Design review: a minibinder against a DUF1488 domain-containing protein

The target, from unclassified Hyphomicrobiales and possibly one domain of a larger protein: MPLLTDPDSAFIRTERGVAFAMREGSTRQACLVTMEALQDMRTKYHADALETSEEEVFQARRPEIEAIARAKFDRGDLSDDGMVEVRAADIS

The starting binder, 93 residues long: MSEIRKRIKAFAAEPREALGLKGPILPAAAPSPDSNEIFYAREEDGKYVVYVFSRKEKTARPAFTFKTSRQAFLFFKNHIKFDVEEEDFKGLN

The two are predicted to dock like this:
């Protein structure tokens, strides 16, 4: 069952990063993009606006972040707390 | 222990009252007493759903579904930053 974009676009800023949901059928699979990953994306893709917040980077890059989360979910790569984590190593 | 339970009850009262929720609403927490968002959890169909309640709007939306009560507890502990105990999530069953 593929993870799909959650139409409600819910997300929560935390100290570890941005927590967001993706739909697996009727459930909302918890995902996290780490602060380090967002900082790497900001450097790579938003070099002209490095004052951009991590939350703003998440919103601008959400489709790419979700694609990585989907790939990790499809191969069973979940953390012990049941979240799919998109980490800096995943950004290359 | 009893202080943690009092705090859980205090946060749970707002969504319960505003939304007319029946049955157990356990646990509930917020990042701070001033936060507009109150997170609470319910067991639904053998899964553990975390909701976000807006104090301003008096509405809630489902945020995450967890397969186990421990996963829901870890979400609260690791991301909401208010003290909770794993025991508090046993009431979701």
């Amino acid at each position: 069952m593929p993870l799909l974009t959650d139409p409600d676009s819910a997300f929560i800023r935390t100290e570890r990063g941005v927590a967001f949901a993706m739909r697996e059928g009727s459930t909302r699979q918890a995902c996290l993009v780490t602060m380090e990953a967002l900082q790497d994306m900001r450097t790579k893709y938003h070099a002209d606006a490095l004052e951009t917040s991590e939350e703003e980077v998440f919103q601008a890059r959400r489709p790419e972040i979700e694609a990585i989360a989907r790939a990790k979910f499809d191969r069973g790569d979940l953390s012990d707390d049941g979240m799919v984590e998109v980490r800096a190593a995943d950004i290359s | 222990m009893s202080e943690i339970r009092k705090r859980i009850k205090a946060f749970a009262a707002e969504p319960r009252e505003a939304l007319g929720l029946k049955g157990p609403i356990l646990p509930a927490a917020a990042p701070s007493p001033d936060s507009n968002e109150i997170f609470y959890a319910r067991e639904e169909d053998g899964k553990y759903v975390v909701y976000v309640f807006s104090r301003k709007e008096k509405t809630a939306r489902p945020a995450f579904t967890f397969k186990t009560s421990r996963q829901a507890f870890l979400f609260f502990k690791n991301h909401i930053k208010f003290d909770v105990e794993e025991e508090d999530f046993k009431g979701l069953n």

The site is a set of target strands and their flanking loops. Binder strand 4 lies along it, with F64 against target I12, A19, F20, A21 and A30. Binder T65 touches target T27 and hydrogen-bonds to the backbone of R28, while binder P62 and F66 meet target R28 and A30, respectively. Binder F39 rests on target I12, and binder K47 on target T27. From binder helix 2, Q71 and L74 meet the target loop around D81, and H79 reaches target T14, R16 and L32. Binder K81 forms a salt bridge with target E15.

All structures and binding effects here are computed, and none is measured. Each candidate changes the template, the best design so far, and is compared with it. Changes always refer to binder residues.

Candidate 1. With A63V, predicted binding is essentially unchanged. On binder strand 4, alanine only grazes target A21 and R28, and valine adds an equally faint contact with I12. Binder K81 also loses its salt bridge to target E15. The larger side chain seems to fit without finding much to hold, and the starting design remains the template.

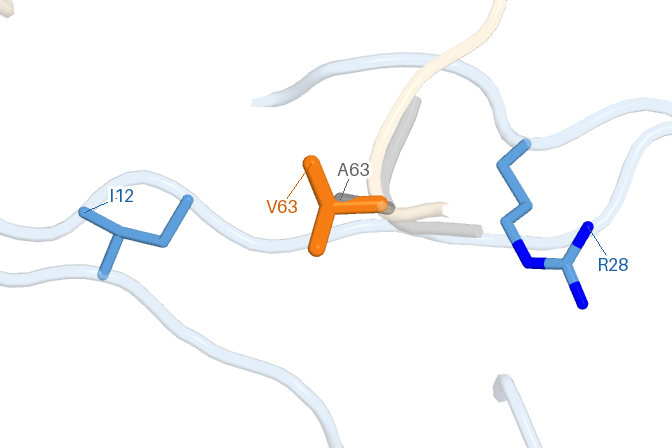
A63V beside target I12 and R28, with the old side chain in gray, the new one in orange and target residues in blue. Dashes in these pictures mark polar contacts in a single prediction; the description keeps to bonds found in a majority of the models.

Candidate 2. F39H/A63T/Q71N/L74Y scores below the template. Binder H39 still rests on target I12, T63 now joins it, and N78 gains a hydrogen bond to target D81. However, binder N71 and Y74 only brush the D81 loop, where glutamine and leucine sit snugly. That looser fit could be the cost, as could the more polar surroundings of target I12, but the changes cannot be separated.

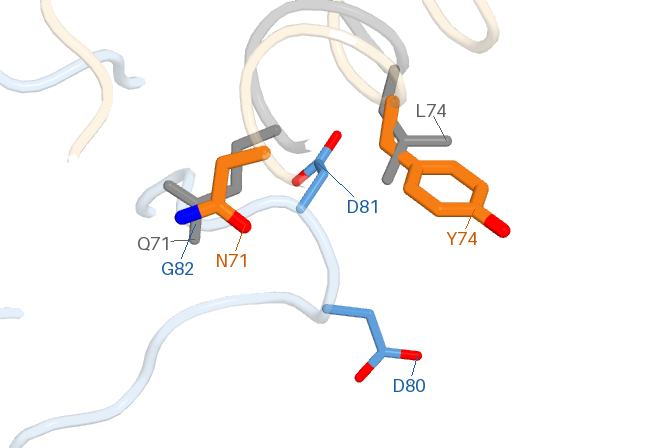
Q71N and L74Y beside target D80, D81 and G82.

Candidate 3. R61I/F64E is predicted to destabilize the complex severely. No reliable binding pose emerges. Binder R61 has only a marginal contact with target A10, whereas F64 covers the nonpolar patch around target I12, A19 and A21. The likelier cause is exchanging that ring for a charged group that is costly to bury.

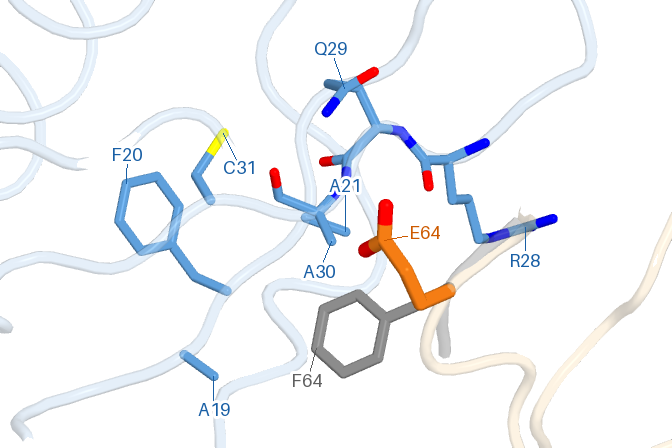
F64E overlaid on the template's pose, with target A19, F20, A21 and R28 through C31.

Candidate 4. P62E/Q71N leaves predicted affinity about the same. Glutamate on binder strand 4 keeps proline's contact with target R28 and adds a salt bridge. The shorter N71 on helix 2 still meets target D81 but no longer sits against G82. A gain and a loss may cancel, or both may be small, and neither change is kept.

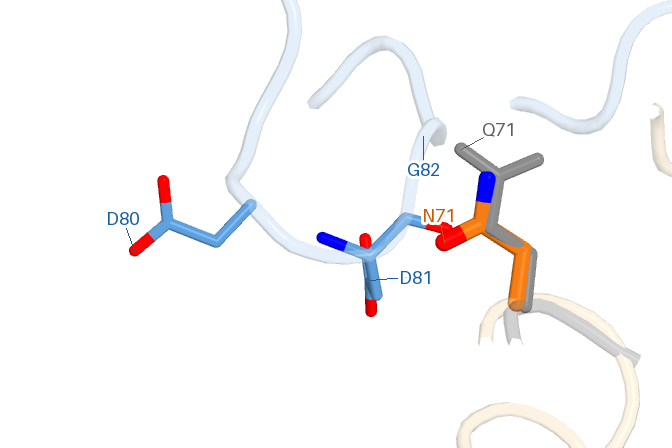
Q71N beside target D80, D81 and G82.

Candidate 5. For A63I/F64M/T65V/L74E, predicted affinity is far lower. The binder has no dependable pose, so any explanation rests on the old contacts. Methionine removes the ring at 64, valine lacks the hydroxyl with which T65 can bond to the backbone of target R28, and glutamate puts a negative charge near target D81. Any of these could contribute.

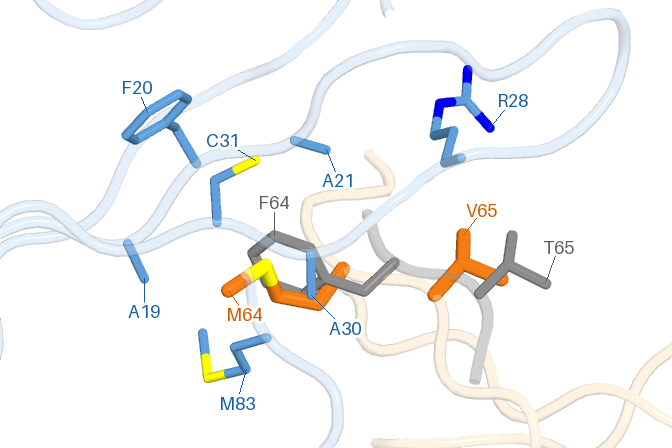
F64M and T65V with target A19, F20, A21, R28, A30, C31 and M83.

Candidate 6. H79N scores level with the template. Histidine on binder helix 2 lies against target T14, R16 and L32, while the smaller asparagine retains only T14. The ring's extra reach apparently adds little, and the template stays as it is.

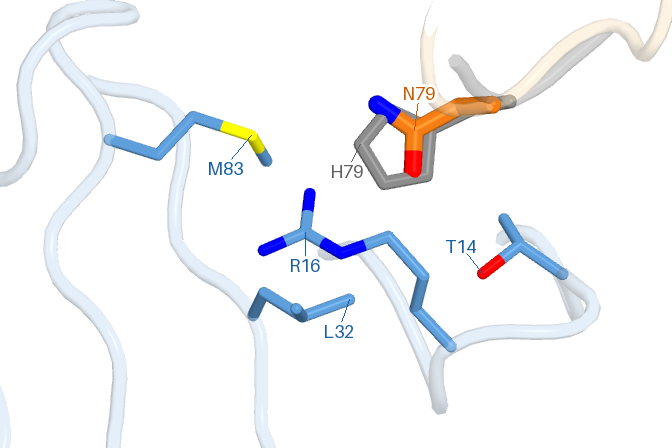
H79N beside target T14, R16, L32 and M83.

Candidate 7. With F39L/A63V, predicted binding is improved. Leucine on binder strand 2 keeps the contact with target I12, and V63 now settles against A10 and I12. Elsewhere, binder V52 reaches target I12, binder F75 meets target M83, and binder H79 hydrogen-bonds to target D81. Since A63V alone is neutral, the gain probably needs F39L, whose smaller side chain may let its neighbors close around target I12. Both changes enter the template.

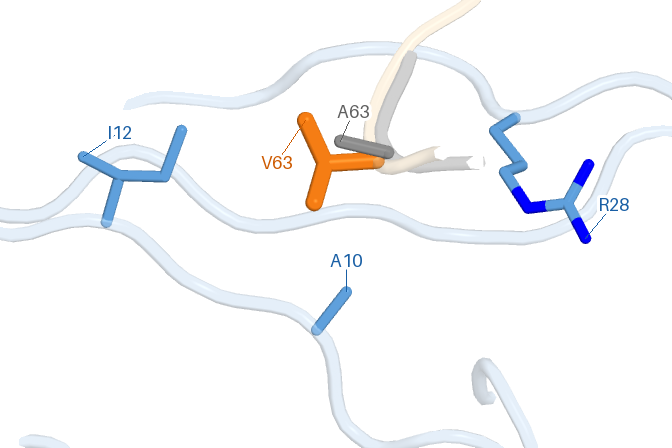
A63V beside target A10, I12 and R28.

Candidate 8. H79N, now on the updated template, has no clear predicted effect. Asparagine keeps target T14, gives up M83 and the hydrogen bond to D81, and hydrogen-bonds to R16 instead. Binder T65 also loses some contact with target R28. Position 79 seems able to trade one polar partner for another, and histidine is retained.

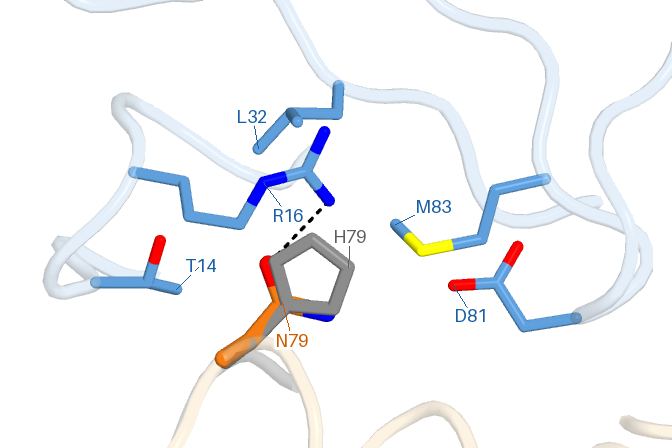
H79N with target T14, R16, L32, D81 and M83.

Candidate 9. The predicted effect of F64M/F75I is strongly negative. No credible pose is found once both rings are gone, one from the target patch around A19 and A21 and the other from target M83. Both replacements are hydrophobic, which suggests that shape and size matter too, though the loss cannot be assigned to either position.

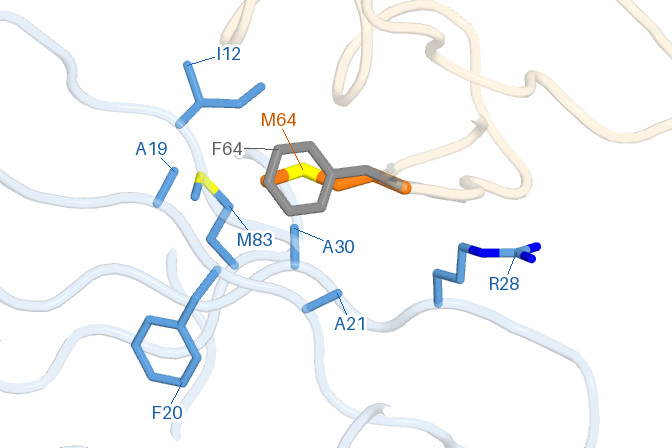
F64M overlaid on the template's pose, with target I12, A19, F20, A21, R28, A30 and M83.

Candidate 10. L39I/F75P scores far below the template. The model again cannot place the binder with confidence. Proline removes the ring that meets target M83 and probably distorts binder helix 2, since it cannot donate a backbone hydrogen bond. Isoleucine at 39, next to target I12, looks milder but is not tested alone.

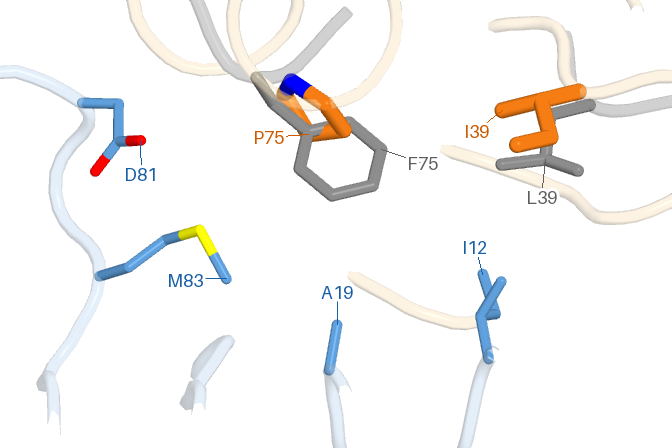
F75P and L39I overlaid on the template's pose, with target I12, A19, D81 and M83.

Candidate 11. With K81A, predicted affinity is higher. This binder loop position loses its salt bridge to target E15 and has no lasting contact left. Instead, neighboring binder F82 comes to rest on target E15 and R16, and binder N78 hydrogen-bonds to target D81. An exposed salt bridge often yields little because water competes for both charges, and removing the lysine may let the loop sit better. K81A is carried forward.

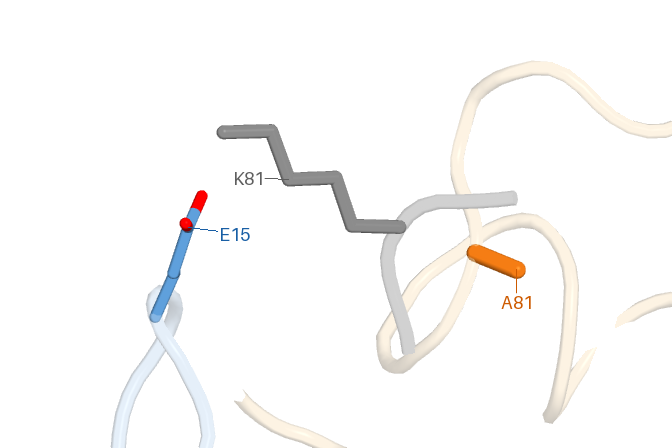
K81A beside target E15.

Candidate 12. Predicted binding is reduced by F66W. Tryptophan on binder strand 4 keeps target A30 and extends to G82 and M83, but binder H79 loses its hydrogen bond to target D81. The larger ring may crowd that target loop, so its extra contacts need not mean a better fit.

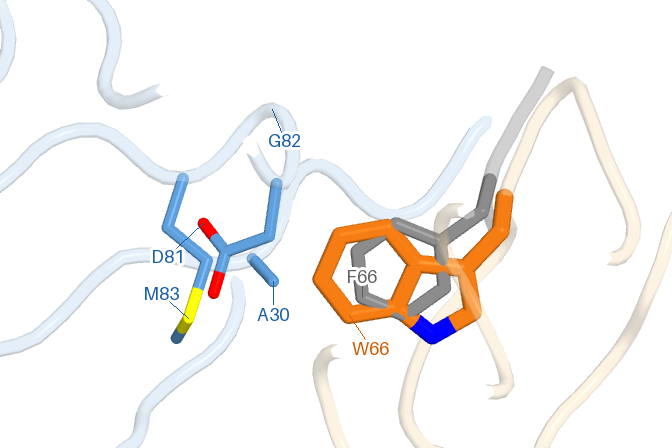
F66W with target A30, D81, G82 and M83.

Candidate 13. The predicted effect of P62Q/Q71N is negative. Binder Q62 still meets target R28 and binder N71 still meets target D81, although binder F82 slips off target R16. These contacts explain little. Unlike E62 in candidate 4, glutamine offers no salt bridge that might offset a cost, but the templates also differ.

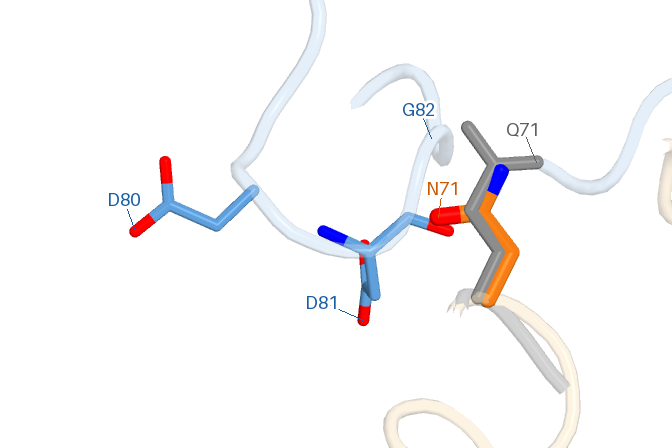
Q71N next to target D80, D81 and G82.

Candidate 14. L39I/V52T/F64A/Q71L greatly reduces predicted binding. No trustworthy pose remains. Alanine at 64 would leave the target's nonpolar patch largely uncovered, threonine at 52 brings a hydroxyl to target I12, and leucine at 71 faces charged target D81. Losing F64 is a plausible main cause, though not an isolated one.

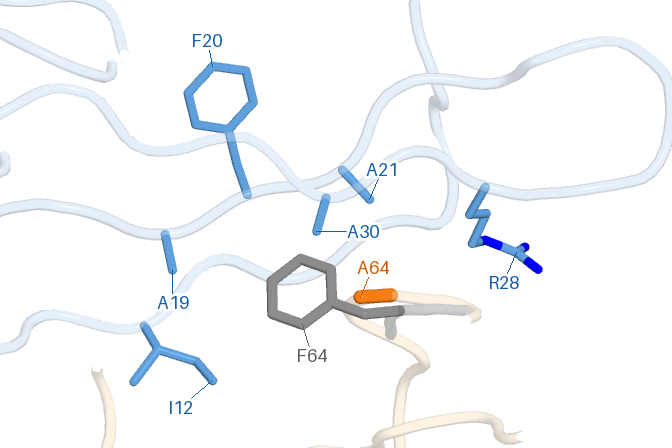
F64A with target I12, A19, F20, A21, R28 and A30.

Candidate 15. N93Q leaves predicted binding effectively unchanged and is not kept. Neither amide at the binder's C-terminus makes lasting contact with the target. Binder F82 loses target R16 here too, so that contact is unlikely to explain candidate 13 by itself.

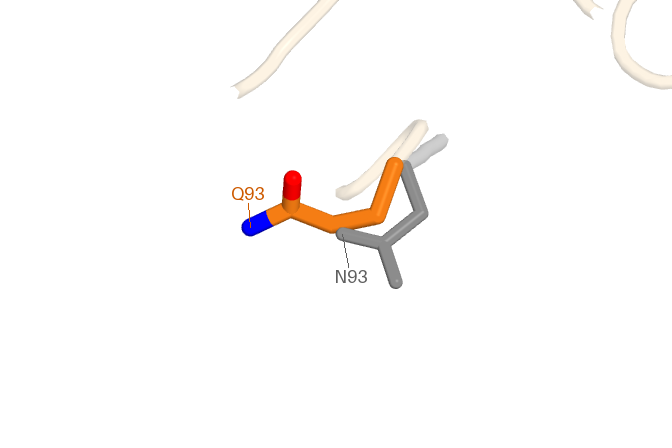
N93Q, with no target residue close enough to draw.

Candidate 16. For P31S/V63K/F64M/T65W, predicted affinity is much lower. Binder W65 lies against target A10, A21 and R28, without threonine's hydrogen bonds to the R28 backbone. Binder M64 loses target A21, K63 shifts from target A10 to I12, and S31 gives up a faint contact with target R13. Binder P62, N78 and F82 also lose contacts. Together these suggest that strand 4 no longer sits as it does in the template.

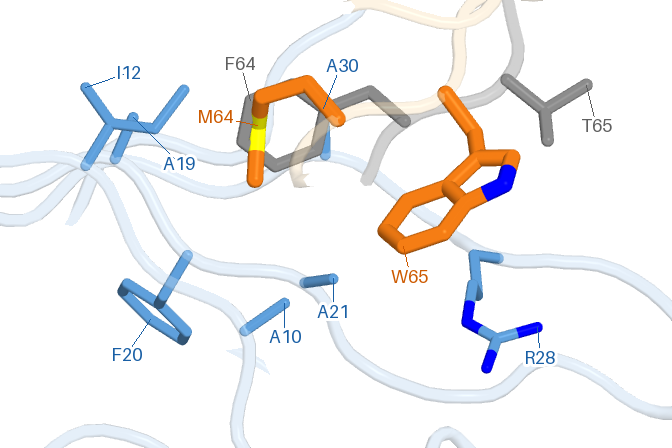
F64M and T65W with target A10, I12, A19, F20, A21, R28 and A30.

Candidate 17. F11I/P27M/L39R/H79N is predicted to stabilize the complex. Binder R39 keeps the contact with target I12 and adds a hydrogen bond to the backbone of R13, while binder F75 also reaches target I12. Binder N79 touches only target T14, the bonds from binder 78 and 79 to target D81 disappear, and binder F82 leaves target R16. Binder positions 11 and 27 have no steady target contact before or after. With H79N neutral on earlier templates, R39 is the likeliest source of the gain, but it is not isolated. All four changes are carried forward.

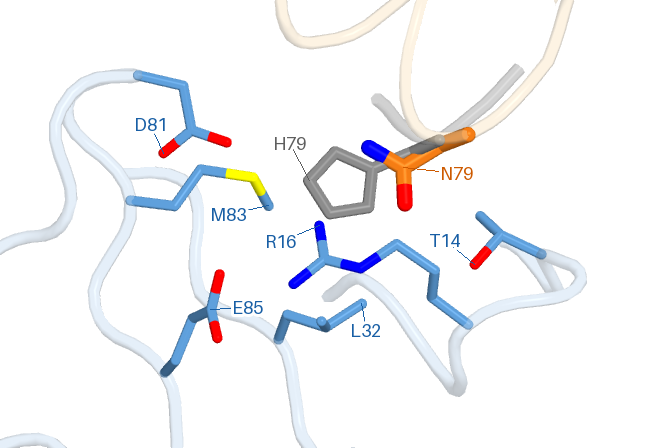
H79N with target T14, R16, L32, D81, M83 and E85.

Candidate 18. R39T scores below the template. The short threonine holds neither target I12 nor the R13 backbone, and binder V52 replaces F75 against target I12. This supports the inference that arginine suits the site by pairing a long nonpolar stem with a hydrogen-bonding tip.

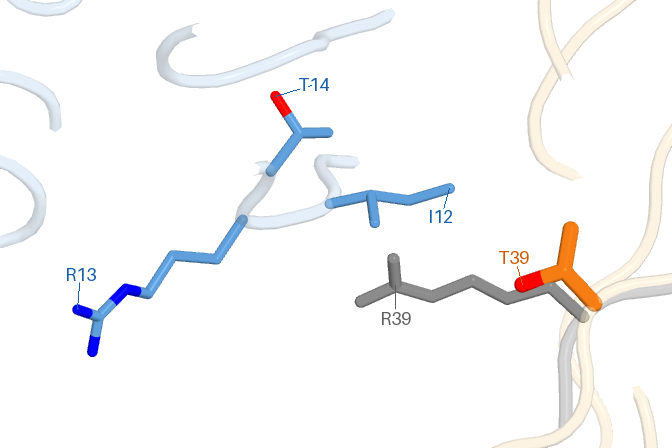
R39T beside target I12, R13 and T14.

Candidate 17 is the best design overall. It differs from the start by F11I/P27M/F39R/A63V/H79N/K81A, scores far above it and has a confidently predicted interface.

Final sequence: MSEIRKRIKAIAAEPREALGLKGPILMAAAPSPDSNEIRYAREEDGKYVVYVFSRKEKTARPVFTFKTSRQAFLFFKNNIAFDVEEEDFKGLN

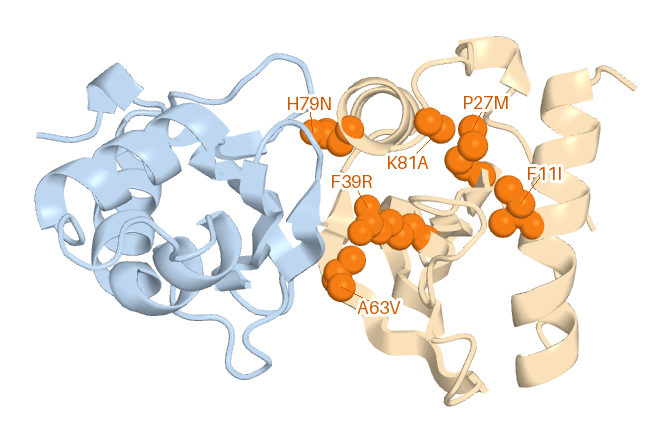
The final complex, with the target in pale blue, the binder in pale orange and side chains that differ from the start as orange spheres.

Against this target, the predictions favor a binder strand with phenylalanine at 64 over the patch around target I12, A19 and A21, and threonine at 65 bonding to the R28 backbone. Every candidate that replaces F64 has far lower predicted affinity, although each carries other changes. The predictions also favor a side chain at binder 39 that covers target I12, with arginine additionally reaching the R13 backbone. Binder V63 against target A10 and F75 against target I12 and M83 complete the nonpolar surface.

At the edges, the favored design retains binder P62 by target R28 and binder Q71 and L74 by target D81. Binder 79 accepts histidine or asparagine, and alanine is preferred to lysine at 81, with F82 resting on target E15. The predictions argue against tryptophan at binder 66 and threonine at 39. Less directly, they argue against losing the ring at 64 or 75, replacing T65, or putting proline at 75 in the helix. An added salt bridge or a wider contact does not by itself imply higher predicted affinity here.